Q: A phenylalanine on one of the target's helices lies amid the site, with aspartates nearby and a strand alongside. The target is a PqqD family protein from Thermomonas sp., possibly a single domain of it, and the binder is a nanobody.

Target: MEHRRLRRSPDALATQVDGDIMMLVLSTGMYHSLSGVAARIWEVLETPSTLDEISARIAEEYGVSLEQCRMDTQAFLADLSRAGLVDDFA

Starting nanobody: EVQLQASGGGLVQPGGSLRLSCAASGIDLIHYNVSWYRQAPGKQREVVATIKMFDFTEYQDSVEGRFTISRDMAKNTVYLQMNSLKPEDTAVYFCNARGRVNPPEQYWGQGTQVTVSS

How do they meet?

A: Numbering each chain sequentially, the nanobody's CDR2 loop covers that residue, the target's Phe76, and pairs backbones with the target's Tyr31 and Ser33. All structures and outcomes here are computed predictions, untested by experiment.

Q: The first step is E58V in CDR2, where the binder's Glu58 touches and hydrogen-bonds to the target's His32. Is it an upgrade?

A: No, a large predicted downgrade. Valine still touches His32, and the binder's Thr57 gains a hydrogen bond to the target's Ser33 backbone. A short, branched, nonpolar side chain may suit this polar spot poorly.

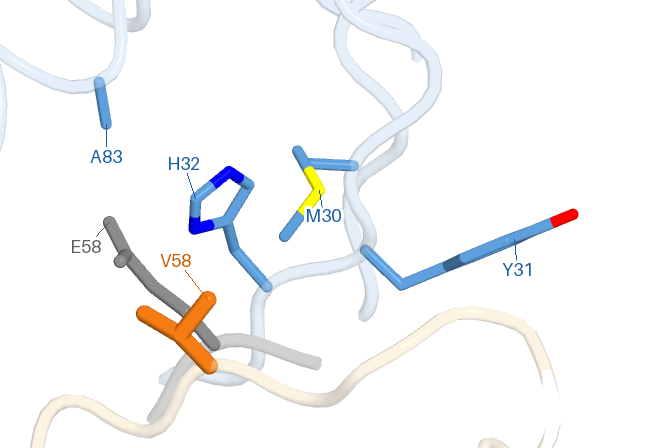
E58V beside the target's His32, with the old side chain gray, the new one orange and target residues blue. The close-ups each come from a single predicted structure, whose polar contacts are dashed; a bond that most other predictions lack is treated as absent in the text.

Q: The binder's Lys52, in CDR2, rests against the target's Asp79. Does K52S make it stickier?

A: No, it is predicted to be much less sticky. Serine hardly reaches Asp79, and the binder's Glu58 loses its hydrogen bond. Serine is probably too short to cover this surface.

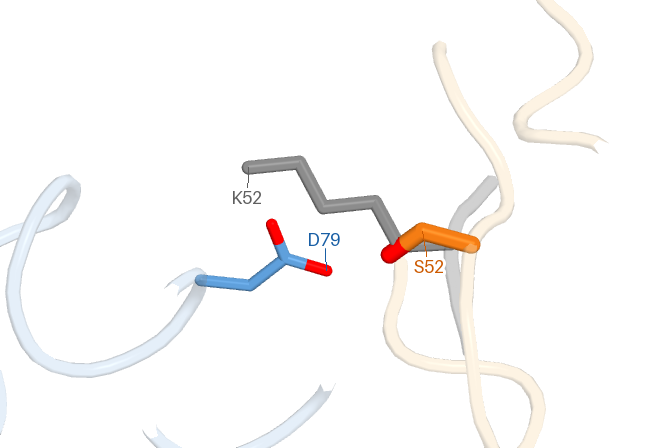
K52S with the target's Asp79.

Q: The binder's Phe54, in CDR2, nestles among the target's Val37, Ala38, Ile41, Asp72, Thr73 and Phe76. What's the outcome of F54P?

A: A large reduction in predicted binding, with no reliable placement of the binder. Proline probably leaves this largely hydrophobic pocket unfilled and may distort the loop.

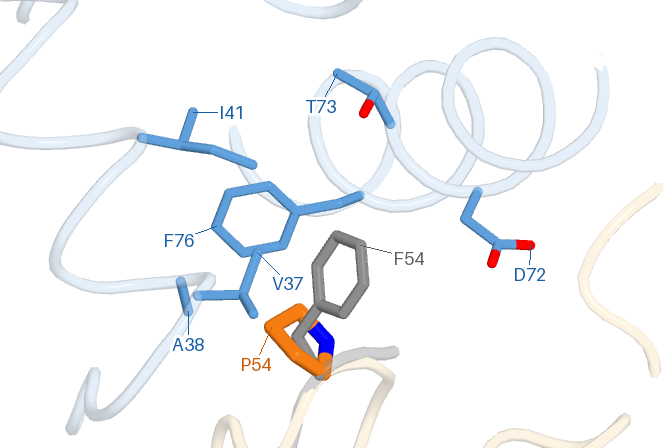
F54P laid onto the earlier pose, with the target's Val37, Ile41 and Phe76.

Q: Is F54M, in the same pocket, an upgrade?

A: No, a predicted downgrade. Methionine keeps the contacts except Thr73, and the binder's Phe56 reaches the target's Ala83. A flexible chain may fit less snugly than a ring.

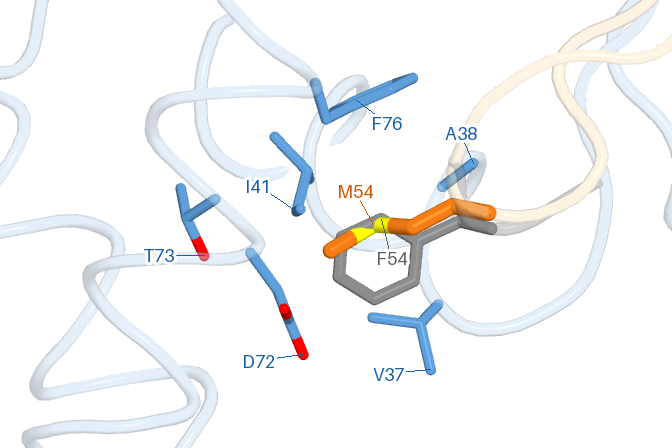
F54M among the target's Val37, Ile41, Thr73 and Phe76.

Q: In CDR3, the binder's Arg100 grazes the target's Ala75. Does R100K make it stickier?

A: No, less sticky in the prediction. Lysine keeps the charge but makes no lasting contact. Losing so light a touch hardly explains the drop.

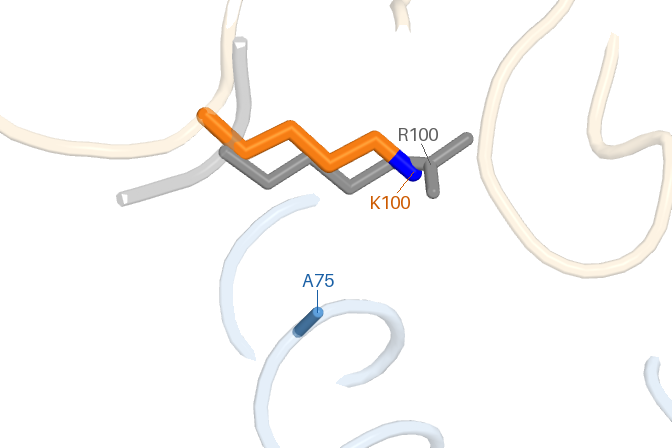
R100K near the target's Ala75.

Q: The binder's Thr57, in CDR2, pairs backbones with the target's Ser33. What does T57Y do?

A: It reduces predicted binding, although the backbone bond survives and tyrosine adds contact with Ser33. Threonine's branched shape may better support the strand pairing.

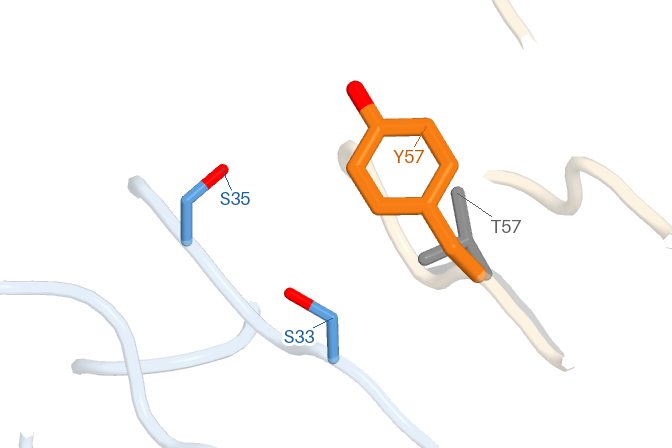
T57Y beside the target's Ser33 and Ser35.

Q: The binder's Phe56, in CDR2, contacts the target's His32, Leu34, Phe76, Asp79, Leu80 and Leu85. Is F56A an upgrade?

A: Yes, a predicted upgrade, and it becomes the running best. Alanine only brushes the target's Ser33, Leu34 and Phe76, and the binder's Glu58 loses its hydrogen bond. The contacts don't explain the gain, though the ring may have crowded the site.

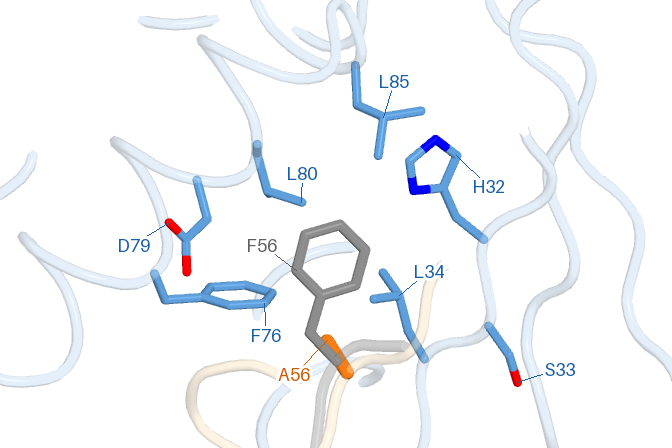
F56A with the target's His32, Leu34, Phe76 and Leu80.

Q: With Ala56 carried forward, the binder's Phe54 touches the target's Val37, Ala38, Ile41, Asp72 and Phe76. Does F54N make it stickier?

A: No, far less sticky by prediction, and the complex has no trustworthy arrangement. A small polar amide is probably a poor match for the oily pocket.

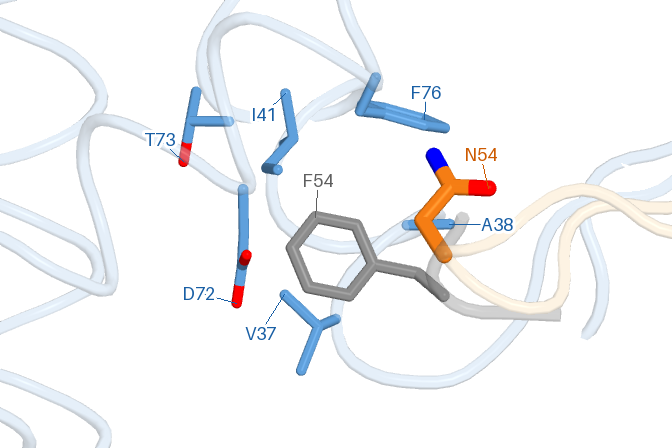
F54N laid onto the earlier pose, with the target's Val37, Ile41 and Phe76.

Q: What comes of R100F, replacing the binder's arginine that skims the target's Ala75?

A: A reduction in modelled binding. The ring meets the target's Phe76, but the binder sits differently, so this contact may come at the expense of the earlier fit.

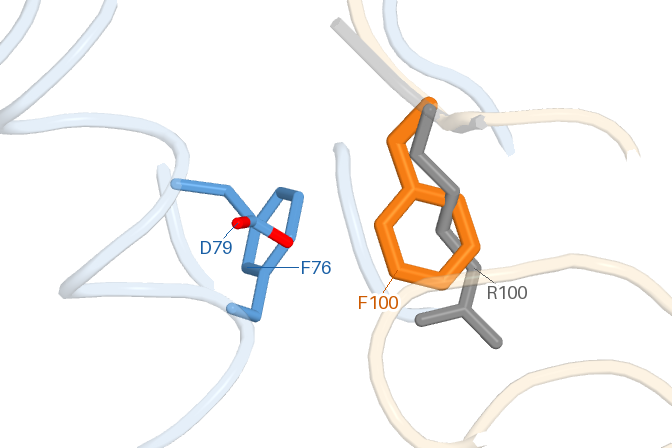
R100F near the target's Phe76 and Asp79, with the old binder laid onto the new pose.

Q: The binder's Met53, in CDR2, lies against the target's Asp72 and Phe76. Is M53S an upgrade?

A: No, a predicted downgrade. Serine keeps Phe76 but loses Asp72, while the binder's Phe54 and Ala56 gain contact with the target's Thr73 and Phe76, respectively. Methionine's length probably covers the helix better.

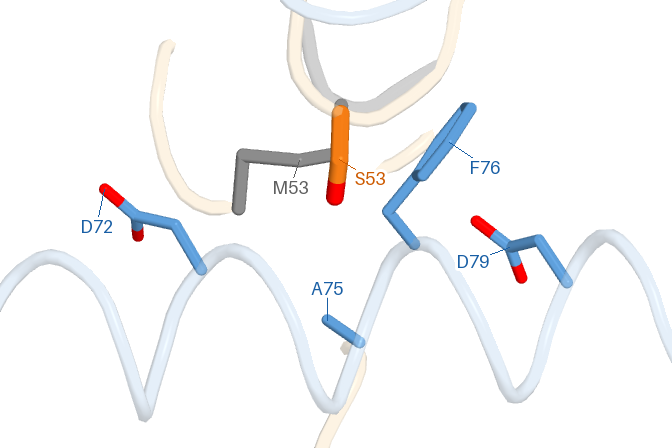
M53S with the target's Asp72 and Phe76.

Q: Does F54I, replacing the binder's ring in the pocket by the target's Ile41 and Phe76, make it stickier?

A: No, about equally sticky in the prediction. The pose changes, with isoleucine touching the target's Val37, Val64, Cys69 and Asp72 and making a backbone hydrogen bond to Asp72. It therefore says little about isoleucine's fit in the original pocket.

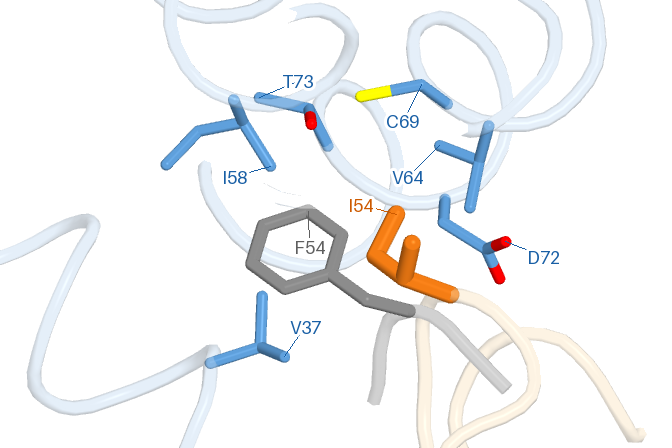
F54I near the target's Val37, Val64, Cys69 and Asp72, with the old binder laid onto the new pose.

Q: The binder's Arg98, in CDR3, has no consistent target contact. What's the outcome of R98Q?

A: No meaningful predicted shift. Glutamine also stays clear of the target, so the charge here probably matters little.

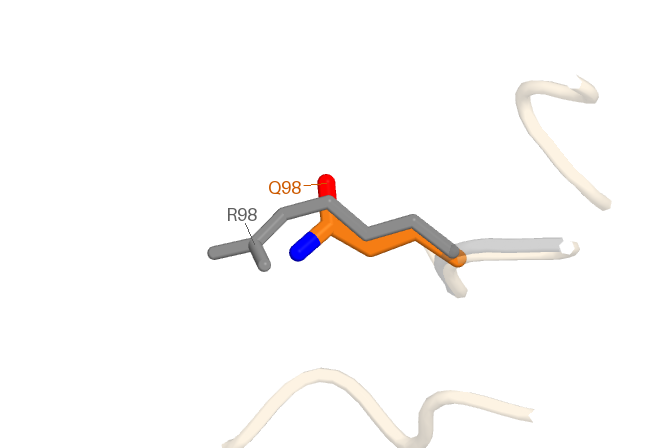
R98Q, with no target residue near enough to draw.

Q: In the running best, the binder's Glu58 touches the target's Met30 and His32. Is E58R an upgrade?

A: No, a sideways move in predicted binding. The binder adopts another pose, where arginine has no stable contact. That doesn't show the original arrangement tolerates a reversed charge.

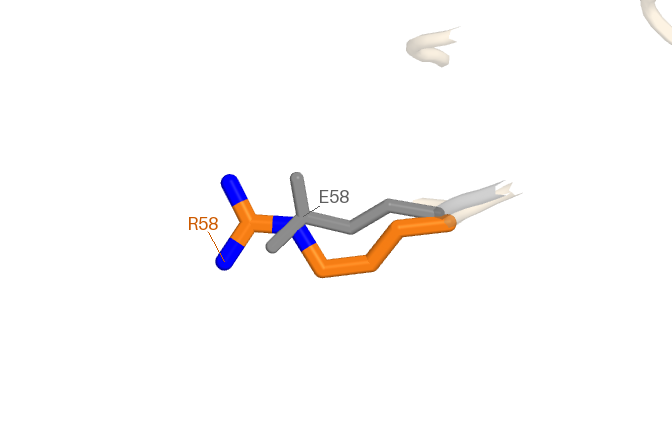
E58R, with the old binder laid onto the new pose and no target residue near enough to draw.

Q: Does K52R, replacing the binder's lysine against the target's Asp79, make it stickier?

A: No, it is predicted to be about as sticky. Arginine could pair with aspartate, but the pose changes and it finds no steady partner. The contacts don't explain the tie.

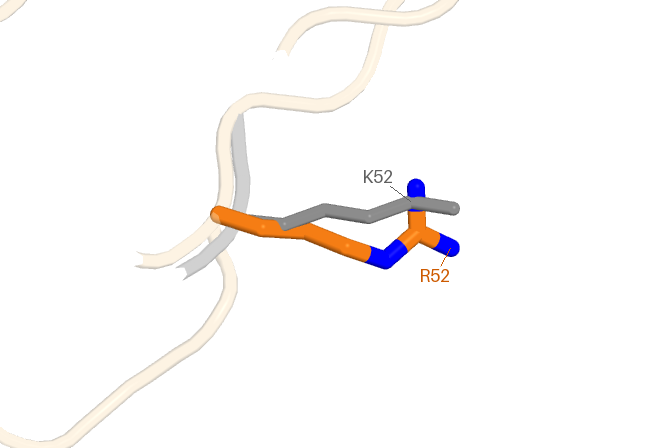
K52R, with the old binder laid onto the new pose and no target residue near enough to draw.

Q: And R100S, where the binder's arginine lightly touches the target's Ala75?

A: A large predicted reduction. Yet serine rests against Ala75, and the binder's Phe54 gains the target's Thr73. Arginine may contribute something these contacts don't reveal.

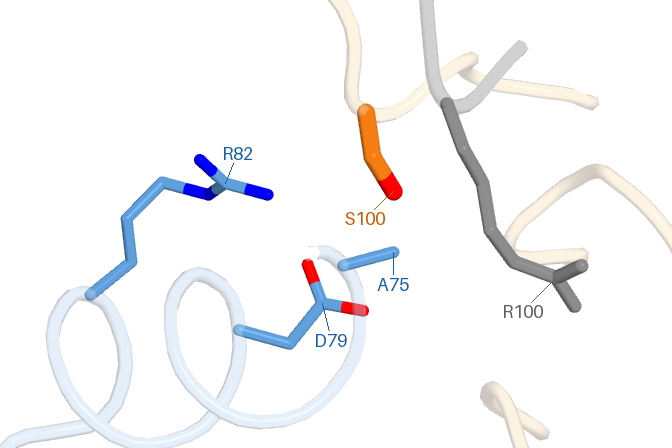
R100S with the target's Ala75, Asp79 and Arg82.

Q: Is K52L, at the binder's lysine lying on the target's Asp79, an upgrade over the running best?

A: Yes, a predicted upgrade, and it is carried forward. Leucine keeps the Asp79 contact, while the binder's Ala56 gains the target's Phe76 and the binder's Glu58 loses the target's Met30. This position seems to need bulk more than charge, and leucine may be easier to bury than lysine.

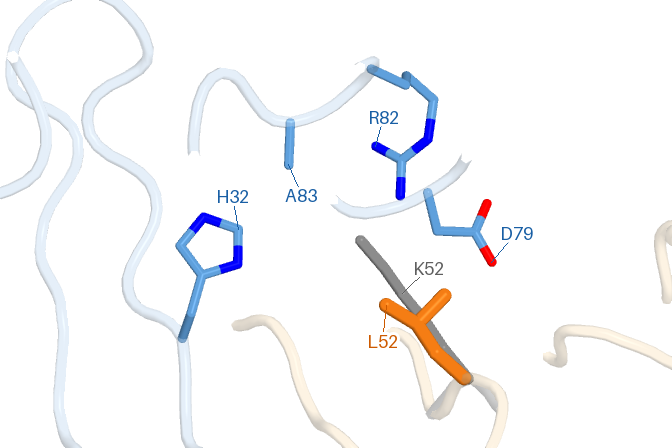
K52L with the target's His32, Asp79, Arg82 and Ala83.

Q: The binder's Phe54 still contacts the target's Val37, Ala38, Ile41, Asp72 and Phe76. Does F54Y make it stickier?

A: No, modelled stickiness is about equal. Tyrosine keeps all of these but Asp72. The ring probably does the work, with the hydroxyl adding little.

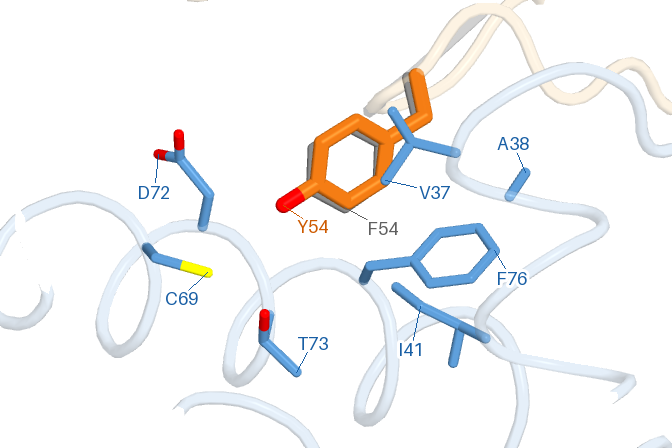
F54Y among the target's Val37, Ile41, Asp72 and Phe76.

Q: In CDR1, the binder's Asn33 hydrogen-bonds to the target's Asp79. What's the outcome of N33R?

A: A reduction in predicted binding. Arginine forms a salt bridge with Asp79 but approaches the target's Arg82, and repulsion may outweigh the gain. The binder's Leu52, Met53 and Phe54 pick up the target's Phe76, Ala75 and Thr73, respectively, while the binder's Arg100 loses Ala75.

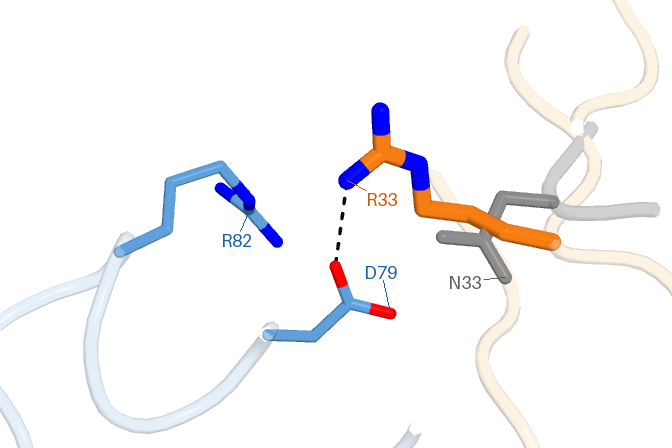
N33R with the target's Asp79 and Arg82.

Q: Which design is best overall?

A: The one carrying F56A and K52L. It is predicted to bind far better than the start, with a confidently modelled interface.

Final nanobody: EVQLQASGGGLVQPGGSLRLSCAASGIDLIHYNVSWYRQAPGKQREVVATILMFDATEYQDSVEGRFTISRDMAKNTVYLQMNSLKPEDTAVYFCNARGRVNPPEQYWGQGTQVTVSS

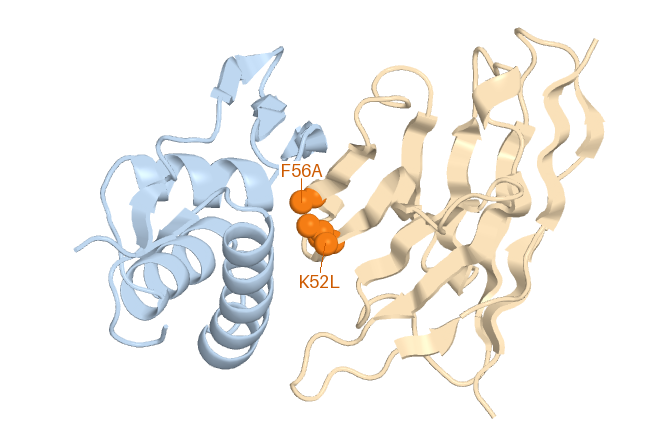
The final complex, with the target pale blue, the binder pale orange and the mutated side chains as orange spheres.

Q: What does this target want from a binder?

A: The predictions favor an interface carried by CDR2. Binder position 54 suits an aromatic ring in the pocket lined by the target's Val37, Ala38, Ile41 and Phe76. Around it they favor methionine at 53, a small alanine at 56, and leucine at 52 against the target's Asp79.

Along the target's strand, the binder's Thr57 and Tyr59 pair backbones with Ser33 and Tyr31, and its framework residues Asp61 and Glu64 lean on Tyr31. The binder's Glu58 touches the target's His32 and, in the final model, forms a salt bridge with the target's Arg82. The predictions also favor keeping the binder's neutral Asn33 bonded to the target's Asp79, and its Arg100, which outperforms every replacement tried.

They disfavor proline, asparagine or methionine at binder position 54, serine at 52 or 53, bulky rings at 56 or 57, valine at 58, and an arginine at 33 that crowds the target's Arg82.